The target is an acyl carrier protein from Rhodobacterales.

Target sequence: MSSIATITTSIAKVRSDLDPEWLEPDTRMRADLGLTSIDLLNVLALVTQSIGKKIMYEPLLLPEGKPRAELTIGELAAFVDDNLDAAEPDVVAM

Starting nanobody, numbered sequentially along the chain: DVQLQESGGGLVQAGGSLRLSCAASGSLSVFYAWGWWRQAPGKEREFVARITDKGEIELADSVKGRFTISIDSAENTLALQMNRLKPEDTAVYYCFAFRRKMYWGQGTQVTVSS

All structures and binding effects described here are computed predictions, and none has been measured.

## Mutant 1: Y32H, F96S, R100K

With Y32H in CDR1 and F96S and R100K in CDR3, the nanobody is a better predicted binder than the starting design. Its His32 lies against the target's Trp22, as the tyrosine did. Ser96 gives up the phenylalanine's contact with target Asp17, and Lys100 only grazes the target where the arginine formed salt bridges with Glu24 and Asp26.

Elsewhere, binder Glu58 gains a hydrogen bond to target Ser16, while binder Trp37 loses one to Asp17. These contacts do not readily explain the gain, and no single mutation can be credited. All three are kept in what becomes the working design.

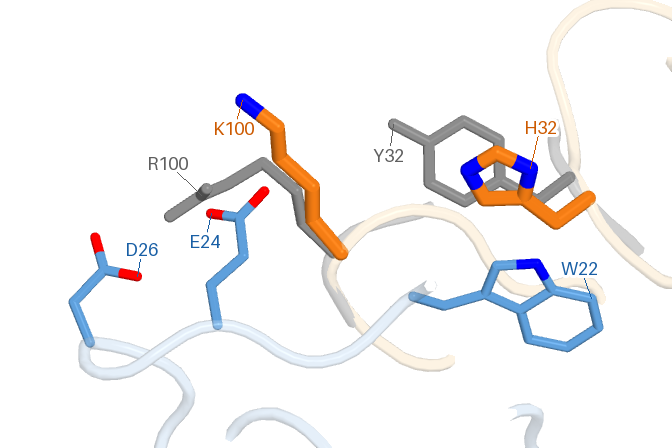
R100K and Y32H near target Trp22, Glu24 and Asp26, with old side chains in gray, new ones in orange and target residues in blue. Dashes in these pictures mark polar contacts in a single prediction; the text goes by what most predictions agree on, which may be fewer bonds.

## Mutant 2: H32A

H32A causes a large predicted loss. Alanine replaces the ring that rested on target Trp22 with a methyl group, and the complex no longer has a reliable pose. The likely cost is the broad surface that histidine offers to the tryptophan's indole. His32 stays.

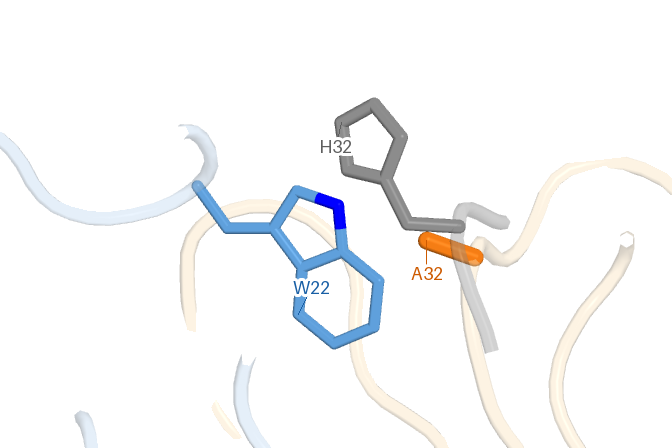
H32A beside target Trp22.

## Mutant 3: H32L, E58M, M102H

The combination of H32L, E58M and M102H is strongly disfavored by the calculation. It removes the ring next to target Trp22 and the CDR2 carboxylate that hydrogen-bonds to target Ser16. It also replaces binder Met102, which lies against target Leu33 and makes a backbone-to-backbone hydrogen bond with target Asp32. No dependable pose emerges, and any of the three could be responsible.

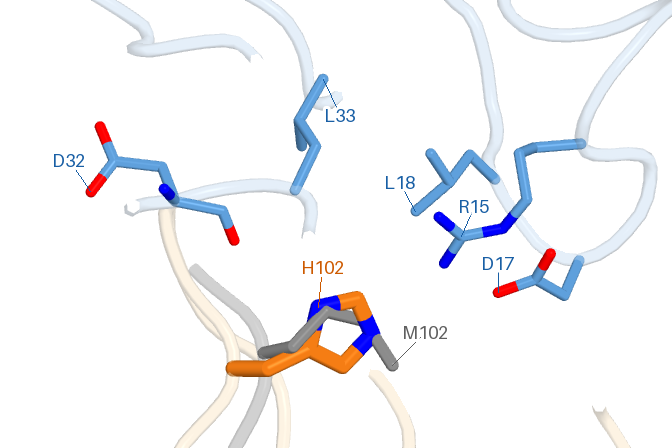
M102H among target Arg15, Asp17, Leu18, Asp32 and Leu33.

## Mutant 4: S29L, F31Y, E58I

Predicted affinity decreases sharply with S29L, F31Y and E58I, and the binder's placement becomes uncertain. Ser29 and Phe31, in CDR1, have no lasting contact with the target in the working design. Isoleucine at 58 cannot reproduce the glutamate's hydrogen bond to target Ser16, which is one possible cause, but a change in the shape of CDR1 is another.

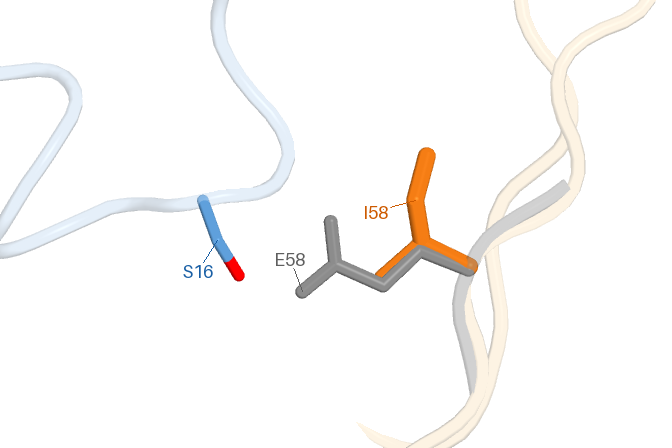
E58I near target Ser16, with the mutant laid onto the working design's pose.

## Mutant 5: K101G

K101G alone makes a much poorer predicted binder. Lys101, in CDR3, rests against target Asp32, where a long, positively charged side chain suits the acidic surface. Glycine removes that side chain and adds flexibility right beside Met102 and its backbone hydrogen bond. Either effect could explain why the model finds no convincing pose.

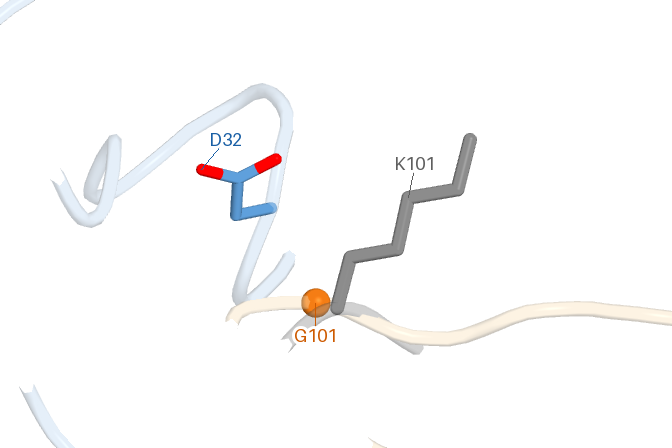
K101G next to target Asp32.

## Mutant 6: A33V

The predicted effect of A33V, in CDR1, is negative. Alanine touches target Trp22, whereas the branched valine reaches both Trp22 and Asp17, and the pose shifts. Binder Trp37 and Phe47 lose their packing against Asp17, and Thr52 comes away from Trp22.

The new arrangement brings Trp37 against target Gly34 and adds a salt bridge from binder Glu44 to target Arg30, but it also puts binder Arg50 near the like-charged target Arg15. Valine appears to take up room that the interface needs to close, so Ala33 stays.

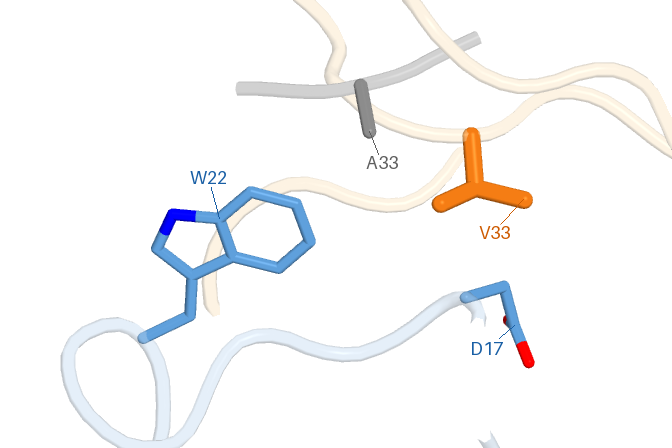
A33V with target Asp17 and Trp22.

## Mutant 7: T52I, E58S, F98V

Together, T52I, E58S and F98V give a large predicted loss. In the working design, Phe98 of CDR3 contacts a hydrophobic patch formed by target Leu18, Trp22 and Leu33, which the smaller valine would struggle to cover. However, the mutant also alters Thr52 beside Trp22 and shortens the side chain that reaches target Ser16. With three changes and no trustworthy pose, the role of Phe98 remains an inference.

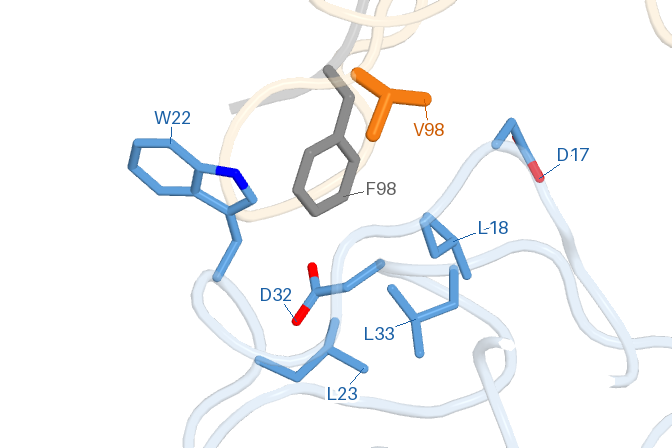
F98V among target Asp17, Leu18, Trp22, Leu23, Asp32 and Leu33.

## Mutant 8: H32Y, K100F, K101Y

The calculation heavily disfavors H32Y, K100F and K101Y as a set, and the pose is unresolved. Tyrosine at binder position 32 already packed on target Trp22 in the starting design, so the CDR3 mutations are the likelier cause. They replace two lysines with bulky, neutral rings near target Glu24 and Asp32, plausibly a poor match for that acidic area.

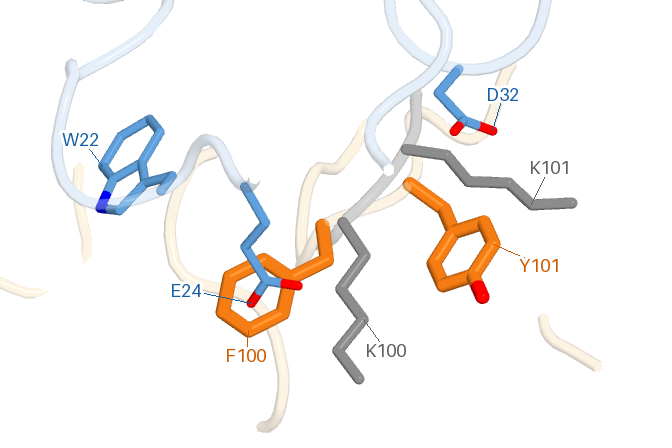
K101Y and K100F near target Trp22, Glu24 and Asp32, with the mutant laid onto the working design's pose.

## Mutant 9: M102K

With M102K, predicted affinity decreases steeply. Methionine provides a flexible, nonpolar contact with target Leu33 while its backbone pairs with target Asp32. Lysine has a similar length and could in principle make the same backbone bond, yet no reliable pose forms. This points to the side chain, whose charge is probably unwelcome against the leucine.

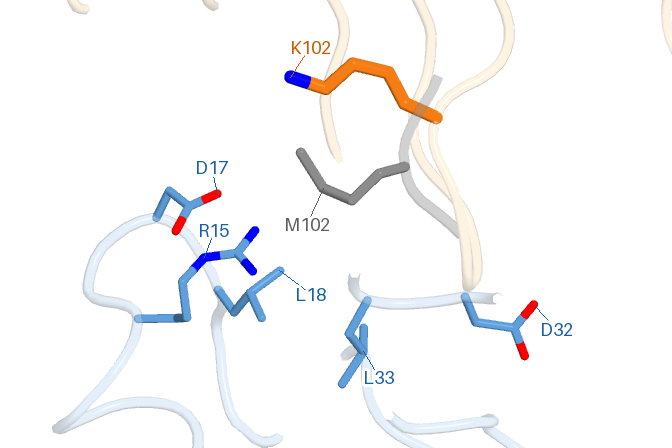
M102K among target Arg15, Asp17, Leu18, Asp32 and Leu33.

## Mutant 10: W34K

W34K, in CDR1, yields a predicted gain. Neither the tryptophan nor the lysine makes a persistent contact with the target, so the contacts do not explain it. An effect on the loop's conformation is conceivable, as is a long-range attraction to the acidic target. Lys34 joins the working design.

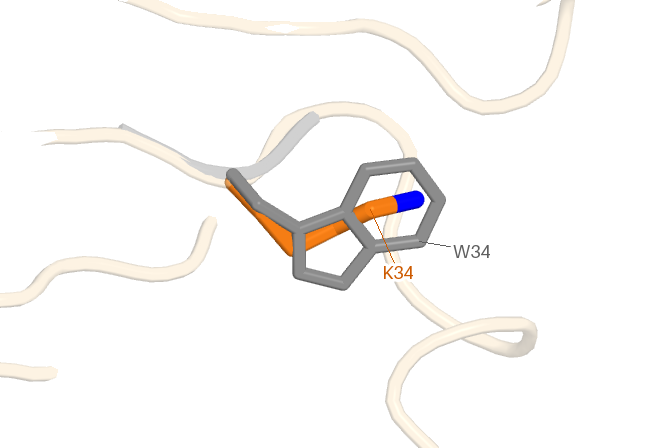
W34K, with no target residue close enough to be drawn.

## Mutant 11: T52Y, K100L, M102Y

The mutant carrying T52Y, K100L and M102Y is a far poorer predicted binder. Large rings replace both Thr52, next to target Trp22, and Met102, next to target Leu33. Leucine also removes the charge from position 100, which only brushes target Glu24 and Asp32. Crowding is a reasonable guess, but the model cannot place this binder with confidence, and the three effects are not separated.

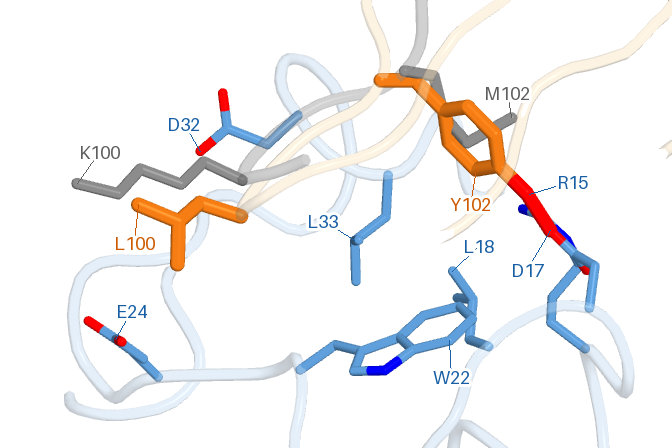
M102Y and K100L with target Arg15, Asp17, Leu18, Trp22, Glu24, Asp32 and Leu33.

## Mutant 12: A33L

A33L has a strongly negative predicted effect. Like valine, leucine reaches target Asp17 as well as Trp22, and again binder Phe47 loses Asp17 and Thr52 loses Trp22. Binder Met102 also trades its packing on target Leu33 for packing on Asp32.

Salt bridges appear from binder Arg50 to Asp17 and from Lys100 to Glu24, but they evidently do not compensate. Bulk at binder position 33 seems to pry the surrounding contacts apart.

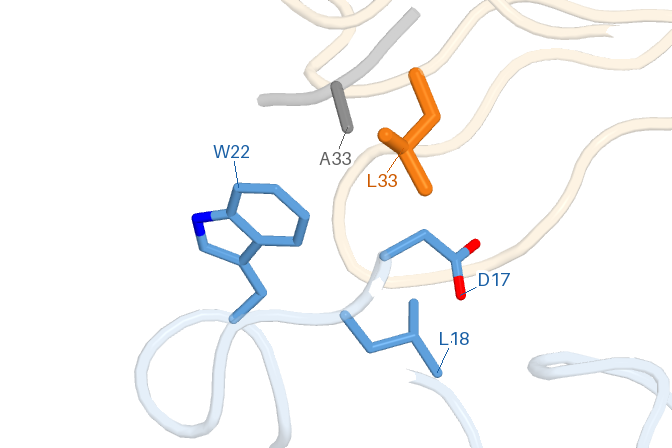
A33L with target Asp17, Leu18 and Trp22.

## Mutant 13: T52R

A large predicted loss follows from T52R, in CDR2. The compact threonine fits against target Trp22, and with arginine there is no credible pose. Although the nearby target Asp17 and Asp19 might seem to invite a positive charge, the long side chain probably cannot be accommodated.

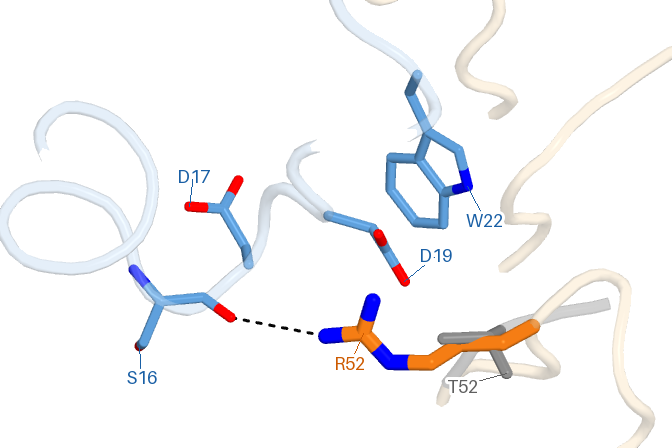
T52R near target Ser16, Asp17, Asp19 and Trp22.

## Mutant 14: T52Y

T52Y by itself is also strongly disfavored by the calculation. An aromatic ring could in principle stack on target Trp22, but the threonine's contact is lost to an uncertain pose. This mutation is enough to produce a loss like that of mutant 11, which therefore says little about K100L or M102Y. That both arginine and tyrosine fare badly suggests limited space at position 52.

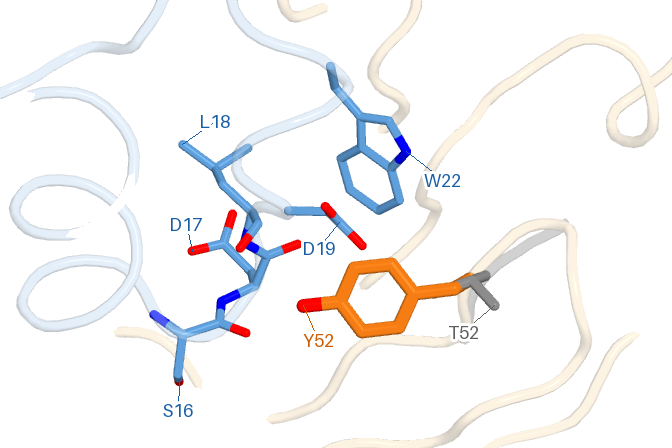
T52Y near target Ser16, Asp17, Leu18, Asp19 and Trp22, with the mutant laid onto the working design's pose.

## Mutant 15: H32W

Predicted affinity decreases with H32W, though less than it does with alanine. The new tryptophan still packs against target Trp22, so the contacts alone do not account for the loss. A ring seems useful here, but the larger indole may fit less comfortably than histidine. His32 is retained.

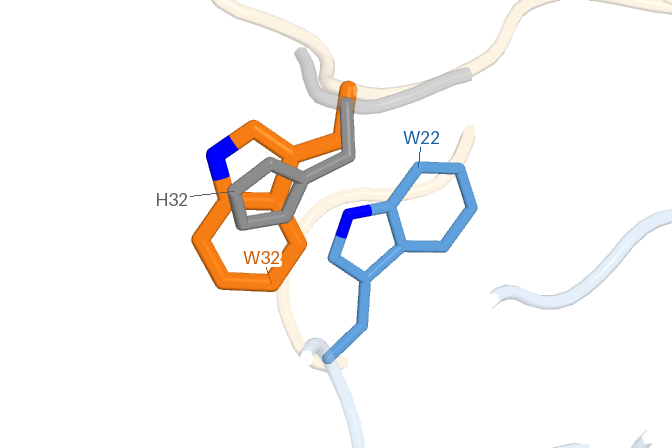
H32W against target Trp22.

## Mutant 16: R50N, T52V, K100P

R50N, T52V and K100P together make a much poorer predicted binder, with no settled pose. Asparagine removes the long, positive CDR2 side chain that lies against target Asp17. Valine keeps the size of Thr52 beside target Trp22 but lacks its hydroxyl, and proline constrains the CDR3 backbone. Each is a plausible liability, and none is tested alone.

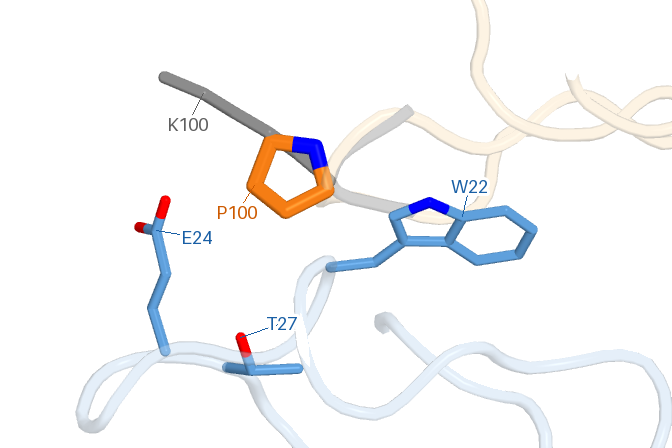
K100P near target Trp22, Glu24 and Thr27.

## Mutant 17: A33G

A33G is favored by the calculation. Glycine makes only slight contact with target Trp22, where alanine packed against it, and binder Glu56 now sits near the like-charged target Asp19. Neither change looks helpful in itself.

The series at this position is nevertheless consistent, since glycine ranks above alanine while valine and leucine rank below it. Removing the methyl group may let neighboring residues settle around Trp22, or may ease the CDR1 backbone. Gly33 enters the working design.

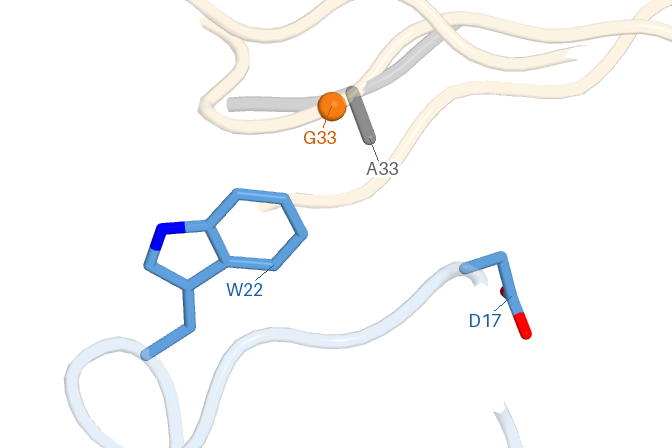
A33G with target Asp17 and Trp22.

## Mutant 18: F31Y, H32K, S96F

Combining F31Y, H32K and S96F produces a large predicted loss. Tyr31, like the phenylalanine, has no stable contact with the target. Binder Lys32 still lies against target Trp22, though with a flexible chain in place of a ring. Phe96 restores the starting design's contact with target Asp17, and binder Trp37 regains its hydrogen bond to that residue.

The restored contacts thus accompany a poorer result. Losing the ring at 32 would fit the other mutants at that position, but the cause is not isolated. None of the three mutations is kept.

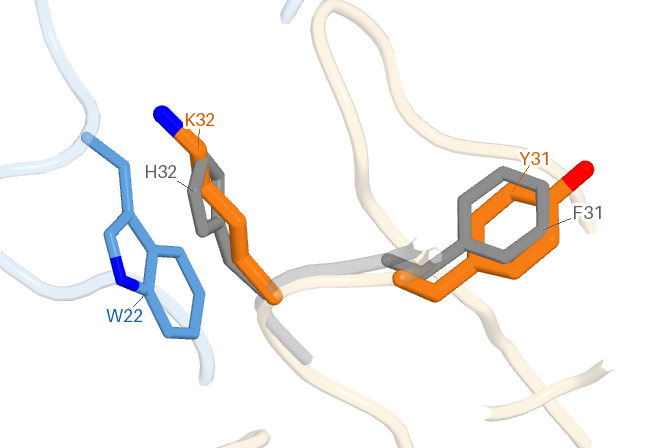
H32K and F31Y with target Trp22.

## The resulting design

The best design overall is mutant 17, which carries Y32H, A33G, W34K, F96S and R100K. It is a far better predicted binder than the starting nanobody, and its interface is modelled with confidence.

Final sequence: DVQLQESGGGLVQAGGSLRLSCAASGSLSVFHGKGWWRQAPGKEREFVARITDKGEIELADSVKGRFTISIDSAENTLALQMNRLKPEDTAVYYCSAFRKKMYWGQGTQVTVSS

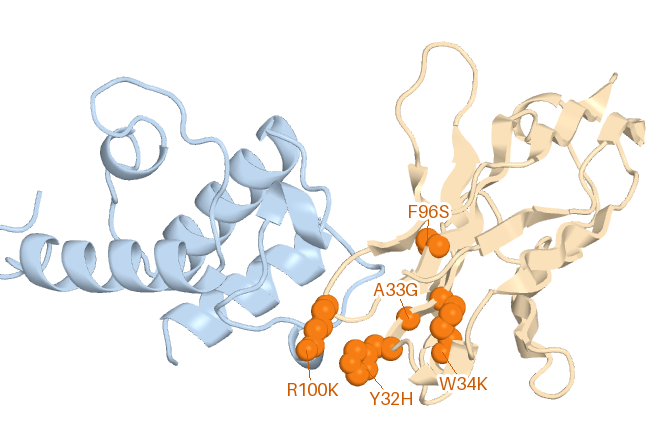
The whole final complex, with the target in pale blue, the binder in pale orange and the side chains that differ from the start as orange spheres.

## What this target wants from a binder

The predictions favor a close fit around target Trp22. On the binder, that means a modest ring such as histidine at 32, glycine at 33 and a compact residue such as threonine at 52. Phe98 covers the hydrophobic patch of target Leu18, Trp22 and Leu33 and is worth keeping, although it is never mutated alone.

At target Asp32 and Leu33, the calculation favors binder Lys101 against the aspartate and nonpolar Met102 against the leucine, with its backbone hydrogen bond intact. Binder Trp37, Phe47 and Arg50 pack around Asp17 in the target's loop, though their individual contributions are untested. Lys34 is favored over tryptophan without a direct contact, while Ser96 and Lys100 are supported only in combination with His32. The Glu58 hydrogen bond to target Ser16 is not among the final design's contacts, so its importance is uncertain.

The changes to avoid, on these predictions, are added bulk at binder positions 33 and 52, alanine or tryptophan at 32, glycine at 101 and lysine at 102. Extra salt bridges and hydrogen bonds are a poor guide here, because they also appear in poorer predicted binders. Preserving the fit around Trp22 and Leu33 seems to matter more.